# Nanobody variants against a Bacillota restriction endonuclease domain-containing protein

The target was a restriction endonuclease domain-containing protein from Bacillota.

Target sequence, possibly a single domain: MAEEKATVGGKYLEYKGKPLVREGDTICYGDMTDKYVLILEIMSYKEVDGVSVPDDIFIQIINPKNSGDIKNQGSKKGLYDAMGIGLVWLERALM

Starting nanobody, numbered sequentially along the chain: ELQLVESGGGLVQAGGSLTVSCAASGFTFSVFSMGWSRQAPGKERELVAYILGHDFVYYEDTVKGRFTISRDNAKNTLYLQMNSLKPEDTAMYYCARLDILDPAVDYWGQGTQVTVSG

In silico complex, binder last:
């Protein structure tokens, strides 16, 4: 029987049909059945208006079933800039 | 003082267009993700569009292709352009500041009513 999907209160964002999930200082994007996923590791925070926001980001494109299989990695300041680079690398890795 | 003030709601006929705006103050607008939620009578509030940082946009399936979210960081303003409006789009529309990279909203505006007739 078809059931309605929940549309409210999820613990993750969806972007282009794949989950974007944060656990502490680690953000994972991708389908775990794909060869590679995107990992963003928050290395530092800065204060903006009394709120801690991510600053130094380490970016990895890795095989979720073999952590030694790293397709690409690097660093970037700014979470959304790092995410932008990571998404491009992930797209290329999955071609 | 952190404020999100929506405007631009109103009555519009089906098939029409409307833009709602959200003026933000009291925080550094450009470093936060922002979104629009709506609540129709008798329904749960649902996140219908969000923009992560500057470029990464998401639309709920029922509004995709009809609604456009955008932001102007120089004016501290978030927008939602709504085209091809349907009666089921009738709802209170809320501006939301999002927690970083998750659907948890950490601050809501008071909302602006959009009513689609016909």
């Amino acid at each position: 029987m078809a059931e309605e999907k929940a549309t409210v209160g999820g613990k993750y964002l969806e972007y282009k049909g794949k989950p974007l999930v944060r656990e502490g200082d680690t953000i994972c994007y991708g389908d775990m059945t794909d060869k590679y996923v995107l990992i963003l590791e928050i290395m530092s925070y800065k204060e903006v208006d009394g709120v801690s926001v991510p600053d130094d980001i380490f970016i990895q494109i890795i095989n979720p079933k073999n952590s030694g299989d790293i397709k690409n990695q690097g660093s970037k300041k700014g979470l959304y800039d790092a995410m932008g680079i990571g998404l491009v690398w992930l797209e290329r890795a999955l071609m | 003082e952190l404020q999100l003030v929506e405007s631009g709601g109103g009555l519009v006929q089906a098939g029409g267009s409307l833009t709602v705006s959200c003026a933000a103050s009291g925080f550094t607008f450009s470093v936060f993700s922002m979104g629009w939620s709506r609540q129709a009578p008798g329904k749960e509030r649902e996140l219908v569009a969000y923009i992560l940082g500057h470029d990464f946009v998401y639309y709920e399936d029922t509004v995709k292709g009809r609604f456009t979210i955008s932001r102007d960081n120089a004016k501290n303003t978030l927008y939602l352009q709504m085209n091809s409006l349907k009666p089921e789009d009738t709802a209170m529309y809320y501006c939301a500041r999002l927690d970083i990279l998750d659907p948890a909203v950490d601050y809501w505006g008071q909302g602006t009513q959009v009513t689609v007739s016909g």

Structures and outcomes alike were computed, so each verdict rested on a predicted interface and not on an assay.

## Round 1: L52->I

When L52->I was applied to the binder's CDR2, predicted binding went up. Isoleucine lay against target L13, Y80 and M83, just as leucine had. Elsewhere, binder V31 traded its contact with target V48 for a backbone hydrogen bond to target Y80, and binder L98 reached target V8. Branching nearer the backbone may have seated the loop better while keeping it hydrophobic. The variant became the incumbent, the design to beat.

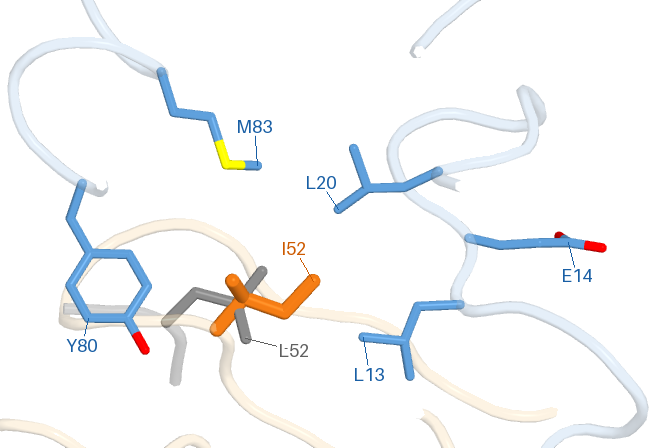
L52->I, with the old side chain in gray, the new one in orange, and target L13, E14, L20, Y80 and M83 in blue. Each close-up shows one of several predicted models, with close polar atoms joined by dashes; some don't hold up in repeat predictions, and the text doesn't count them.

## Round 2: G53->L

The predicted affinity of the G53->L variant came out ahead of the incumbent's. This CDR2 glycine had only grazed target Y80, whereas leucine rested on both L79 and Y80, plausibly covering unused nonpolar surface on the target helix.

Binder H54 gained a contact with target Y80, and binder D55 a hydrogen bond to it, while binder V31 lost its own bond to that residue. Binder I52 exchanged target Y80 and M83 for L20. The replacement was carried forward.

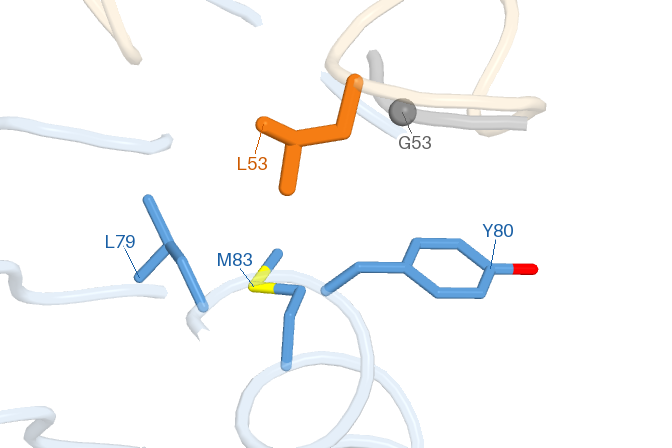
G53->L beside target L79, Y80 and M83.

## Round 3: V57->L

For V57->L in CDR2, the computed binding verdict was strongly unfavorable. Valine and leucine each made only glancing contact with target Y15, so the contacts did not explain the result. The incumbent kept its valine.

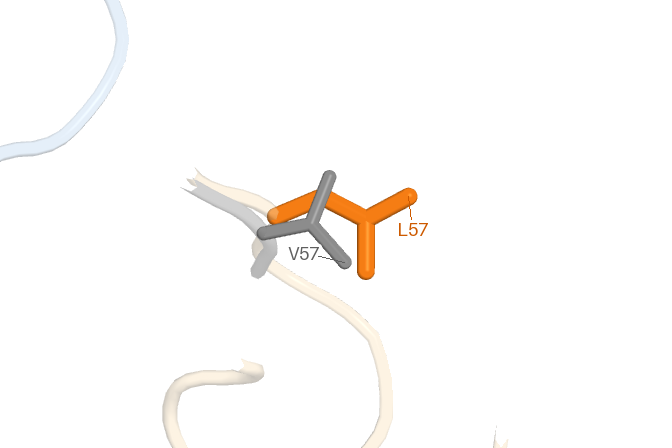
V57->L, with no target residue near enough to be drawn.

## Round 4: F56->Y

With F56->Y, modelled binding fell sharply. The CDR2 phenylalanine had nestled among target Y15, Y80, M83 and L87, but the tyrosine variant could not be placed reliably. This largely nonpolar patch may have been a poor home for an added hydroxyl, which is costly to bury without a hydrogen-bonding partner.

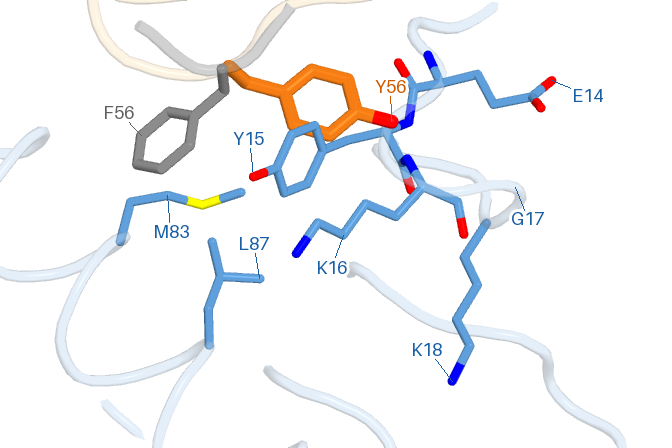
The F56->Y variant laid onto the earlier design's pose, with target residues including Y15, M83 and L87.

## Round 5: T28->Y

The predicted outcome for T28->Y, compared with the incumbent, was a large loss of binding. In CDR1, threonine had touched target V48 and formed a hydrogen bond with target D49. No dependable arrangement emerged with tyrosine. Both side chains carry a hydroxyl, but tyrosine holds it much farther out, and probably could not reproduce the close-range bond.

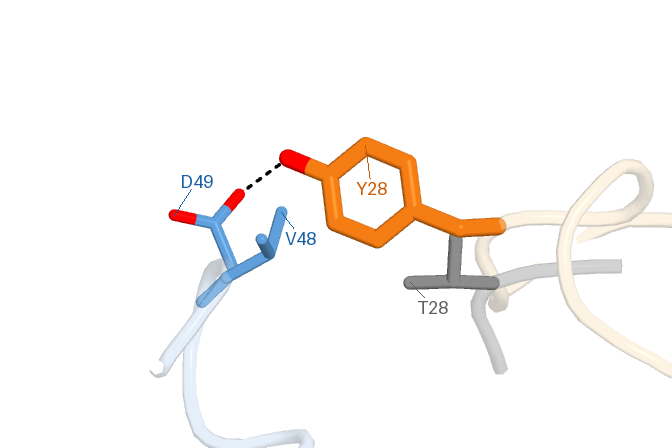
T28->Y next to target V48 and D49.

## Round 6: H54->D

Computed binding strength for the H54->D variant was far lower than for the incumbent. Aspartate still lay against target Y80, as the CDR2 histidine had, while binder V105 lost its contact with target T7. A small, negatively charged carboxylate was presumably a poorer neighbor for the aromatic Y80 than a histidine ring, although the contacts changed little for so large a drop.

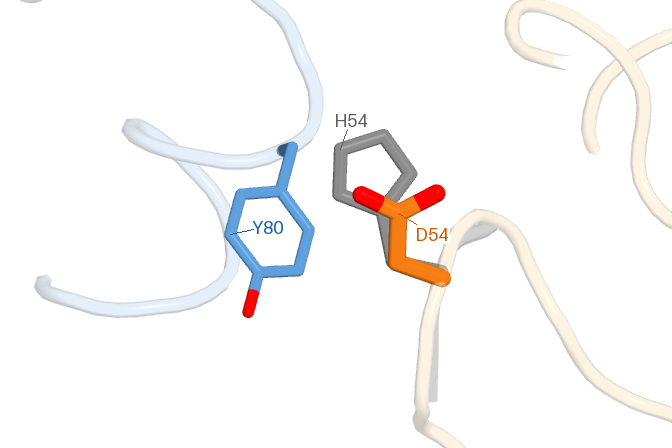
H54->D alongside target Y80.

## Round 7: V105->P

When V105->P was introduced into CDR3, predicted binding went down. Valine had leaned on target A6 and T7 and shared a backbone-to-backbone hydrogen bond with A6. Proline met target V8 instead, and binder L101 picked up target R22. The new contacts apparently did not make up for the lost main-chain pairing with the target loop.

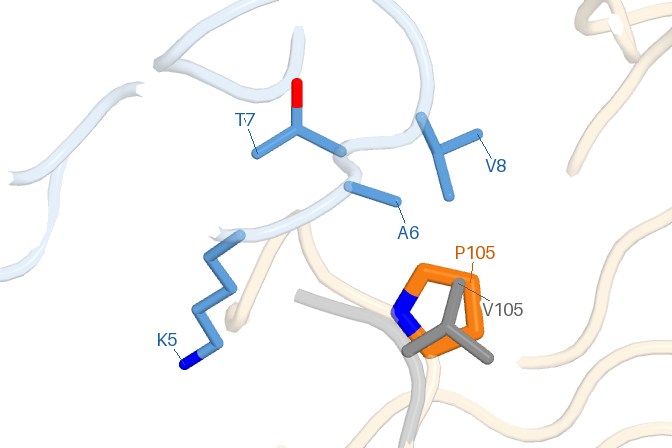
V105->P near target K5, A6, T7 and V8.

## Round 8: A104->V

Set against the incumbent, the A104->V variant came out far behind in predicted affinity. The CDR3 alanine had merely brushed target K5, A6 and T7, and with valine the binder's placement became uncertain. Light contact need not mean spare room: two extra methyl groups may have crowded the loops or changed the shape of CDR3.

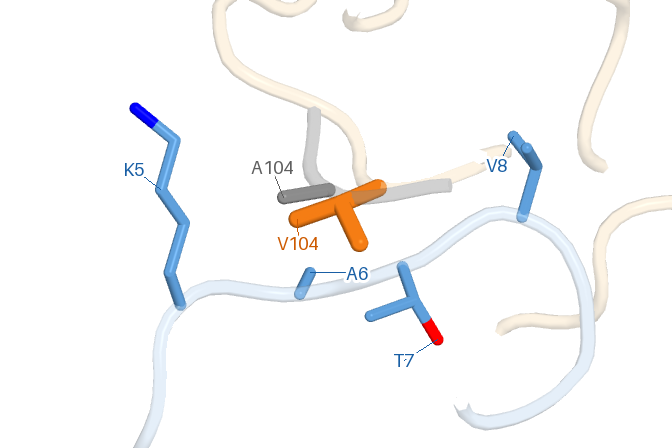
The A104->V variant laid onto the earlier design's pose, beside target K5, A6, T7 and V8.

## Round 9: Y58->G

The modelled verdict on Y58->G was unfavorable. The CDR2 tyrosine had rested against target E14, which glycine scarcely reached. Binder Y50 and L98 also lost their contacts with target V8, and binder P103 its backbone hydrogen bond with it. Removing the ring and freeing the backbone seemed to loosen the interface beyond the replaced residue.

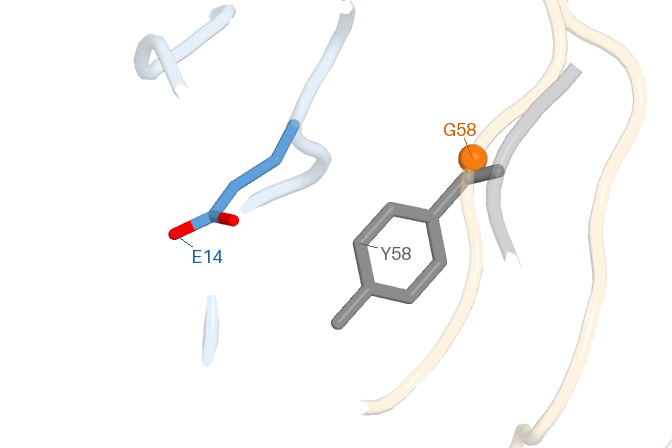
Y58->G beside target E14.

## Round 10: Y50->P

With Y50->P, predicted binding dropped steeply. This CDR2 tyrosine had contacted target V8 and L13 while forming a hydrogen bond to the backbone of target E14. The proline variant had no well-defined position on the target. Proline offered neither the aromatic ring nor the hydroxyl, and may also have distorted the binder's backbone.

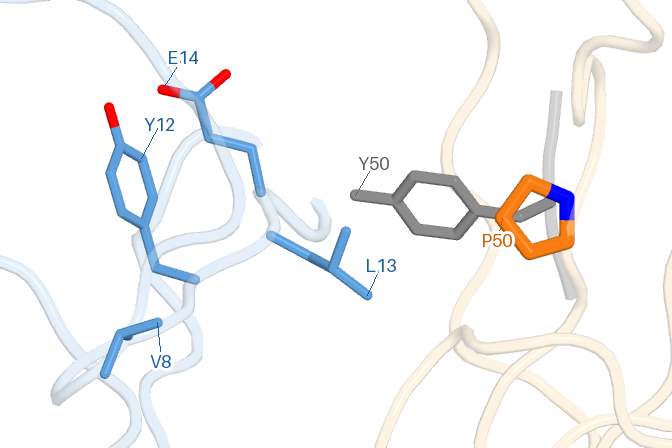
Y50->P among target V8, Y12, L13 and E14.

## Round 11: V105->W

The computed outcome for V105->W was a loss of binding relative to the incumbent. Like proline, tryptophan touched target V8 and gave up valine's contacts with target A6 and T7, including the backbone hydrogen bond. Binder Y50 and L98 parted from target V8, and binder T28 touched target D49 without its former hydrogen bond. That two such different residues lost the same pairing suggested that valine's shape helped align CDR3 with the target loop.

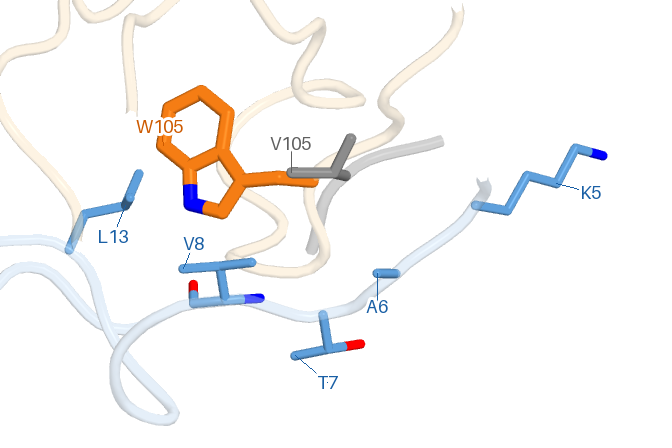
V105->W with target K5, A6, T7, V8 and L13.

## Round 12: Y50->W

Predicted binding strength for the Y50->W variant was much lower than the incumbent's. Tyrosine's contacts with target V8, L13 and E14 gave way to an unreliable model of the complex. Tryptophan is aromatic and can donate a hydrogen bond, but its larger rings probably could not present that donor to the E14 backbone.

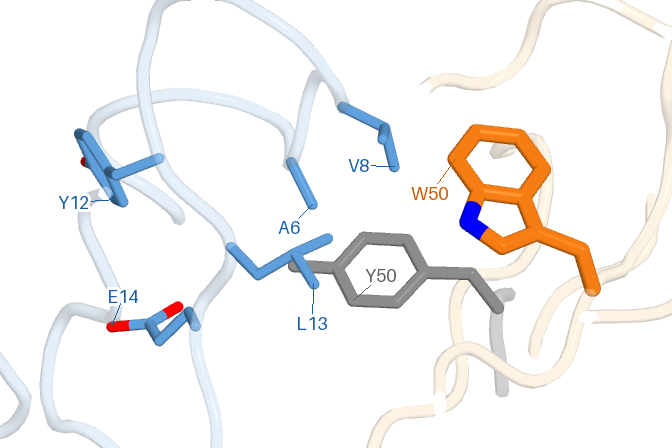
Y50->W near target A6, V8, Y12, L13 and E14.

## Round 13: D102->T

When D102->T was applied to CDR3, modelled binding rose. Aspartate had only skimmed target L13, whereas threonine settled against target R22. Binder L53 also gained a contact with target M83, and binder P103 with target V8.

An acid might seem the natural partner for arginine, but D102 had formed no salt bridge with R22. A neutral, partly nonpolar side chain was perhaps easier to accommodate here. This variant, which also carried I52 and L53, became the incumbent.

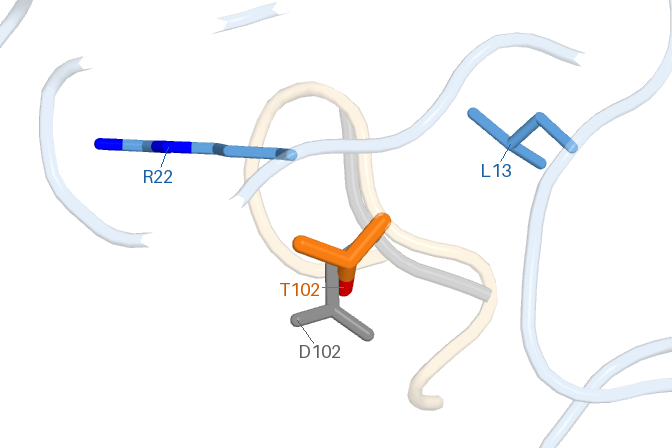
D102->T with target L13 and R22.

## Round 14: F56->R

The computed affinity of the F56->R variant came out far behind the new incumbent's. The binder took up a different pose, and phenylalanine's contacts with target Y15, Y80, M83 and L87 disappeared. Arginine instead formed a salt bridge with target D81, while lying near the like charge of target K76. As with tyrosine, the likely difficulty was a polar group at a position that had faced a hydrophobic patch.

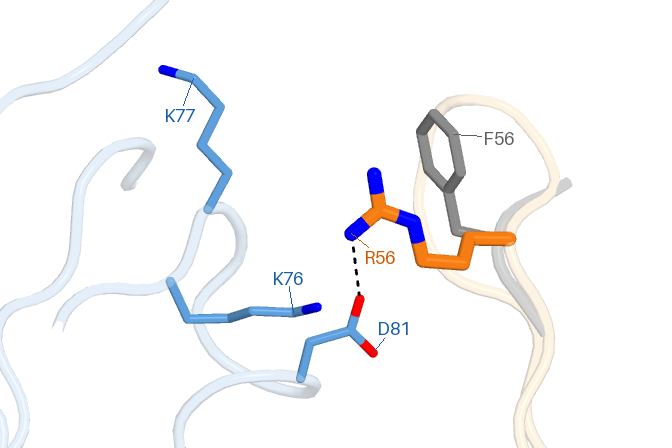
F56->R, with the old binder laid onto the new pose near target K76, K77 and D81.

## Round 15: D99->E

For D99->E in CDR3, the predicted binding verdict was neutral. Both acids formed a salt bridge with target K5, and the variant added a contact between binder I100 and target V53. The flexible lysine could presumably accommodate either side-chain length. With no clear advantage to glutamate, the incumbent kept D99.

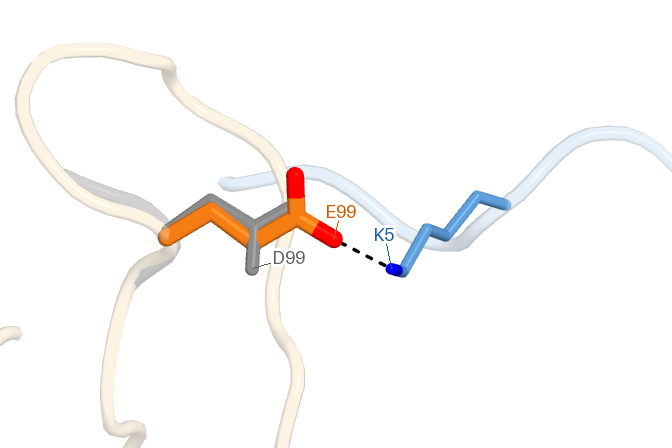
D99->E beside target K5.

## Round 16: Y50->F

With Y50->F, computed binding went down sharply, and the variant found no convincing placement. Phenylalanine retained the ring that had touched target V8 and L13, lacking only the hydroxyl. This was the most direct sign that the hydrogen bond to the target E14 backbone mattered, an inference that also fitted the proline and tryptophan results.

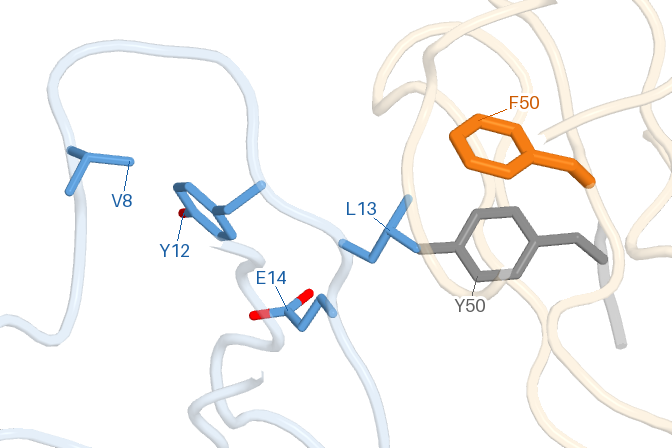
Y50->F among target V8, Y12, L13 and E14.

## Round 17: I52->L

The predicted outcome for I52->L, against the incumbent, was a heavy loss of binding. Isoleucine had been in contact with target L13, and restoring leucine left the binding geometry uncertain. The direction agreed with round 1, but the effect was larger. With binder L53 and T102 now present, the interface may have depended more on isoleucine's shape.

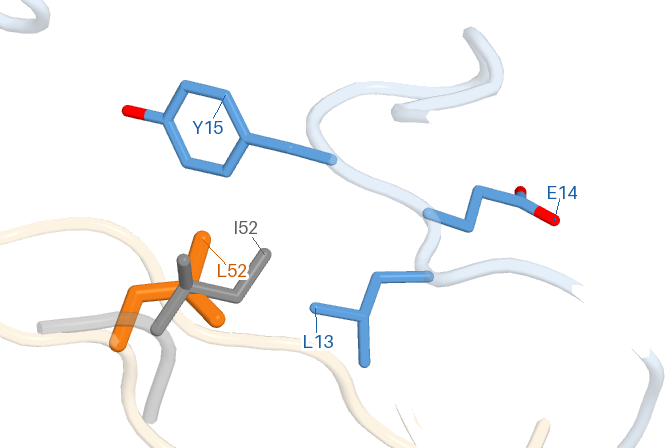
The I52->L variant laid onto the earlier design's pose, near target L13, E14 and Y15.

## Round 18: H54->L

Modelled binding strength for the H54->L variant was far below the incumbent's. Histidine had lain against target Y80, whereas the leucine variant could not be positioned with any certainty. Neither an acid nor an aliphatic residue had served here, which suggested a preference for histidine's flat, polar ring beside the tyrosine.

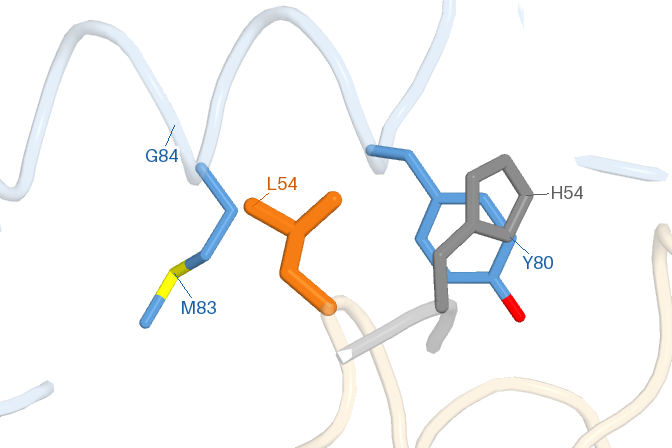
H54->L with target Y80, M83 and G84.

## Round 19: V57->I

When V57->I was applied, predicted binding fell steeply. Valine had hardly touched target Y15, yet the isoleucine variant yielded no trustworthy complex. Again the contacts offered no explanation. Both isoleucine and leucine are larger than valine, so a size limit within the binder was one possibility.

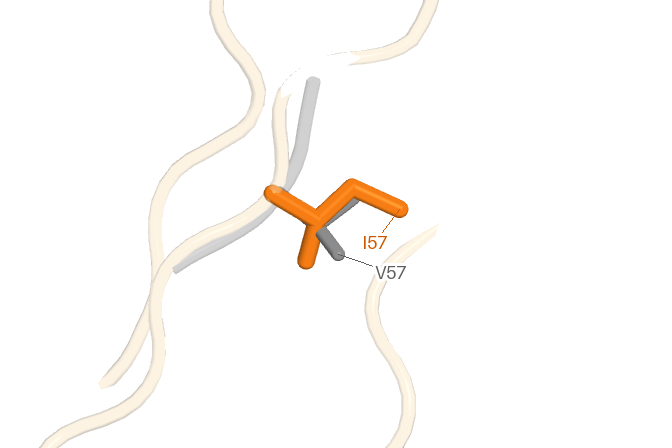
The V57->I variant laid onto the earlier design's pose, with no target residue close enough to be drawn.

## The final design

The best design of the series was the incumbent from round 13, carrying L52->I, G53->L and D102->T. Its predicted binding was far better than that of the starting nanobody, and its interface was modelled with confidence.

Final sequence: ELQLVESGGGLVQAGGSLTVSCAASGFTFSVFSMGWSRQAPGKERELVAYIILHDFVYYEDTVKGRFTISRDNAKNTLYLQMNSLKPEDTAMYYCARLDILTPAVDYWGQGTQVTVSG

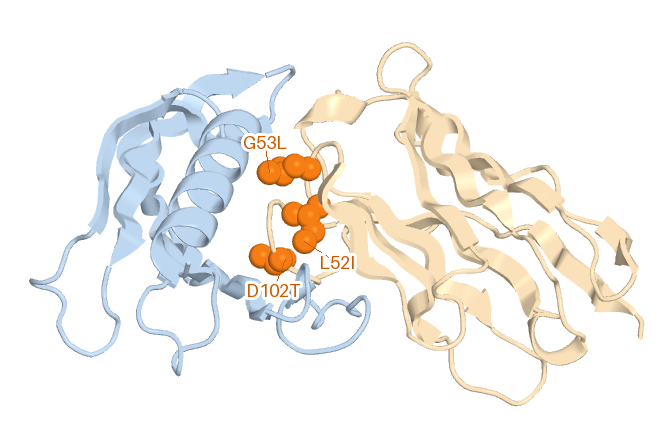
The whole final complex, with the target in pale blue, the binder in pale orange and the side chains that differ from the start as orange spheres.

## What this target wanted from a binder

The predictions favored hydrophobic CDR2 side chains over the target helix bearing L79, Y80, M83 and L87 and over the nearby strand. Leucine at binder position 53 and phenylalanine at 56 covered the helix, while isoleucine at 52 met target L13. Binder H54 and D55 supplied a ring contact and a hydrogen bond to target Y80. Along the strand, the models preferred tyrosine at binder position 50, apparently for its bond to the target E14 backbone, and tyrosine over glycine at binder position 58.

In CDR3, they favored neutral threonine at 102, small alanine at 104 and valine at 105, with binder P103 and V105 pairing backbones with target V8 and A6. Either acid at binder position 99 suited target K5. Binder I100 and L101, which were not varied, added nonpolar contacts. In CDR1, compact threonine at 28 suited target V48 and D49.

The predictions argued against polar or charged groups at binder position 56, added bulk at 28, 57 or 104, proline or tryptophan at 105, and removal of the hydroxyl at 50 or the ring at 54. Even conservative replacements, and those at positions with little target contact, could carry a large predicted cost.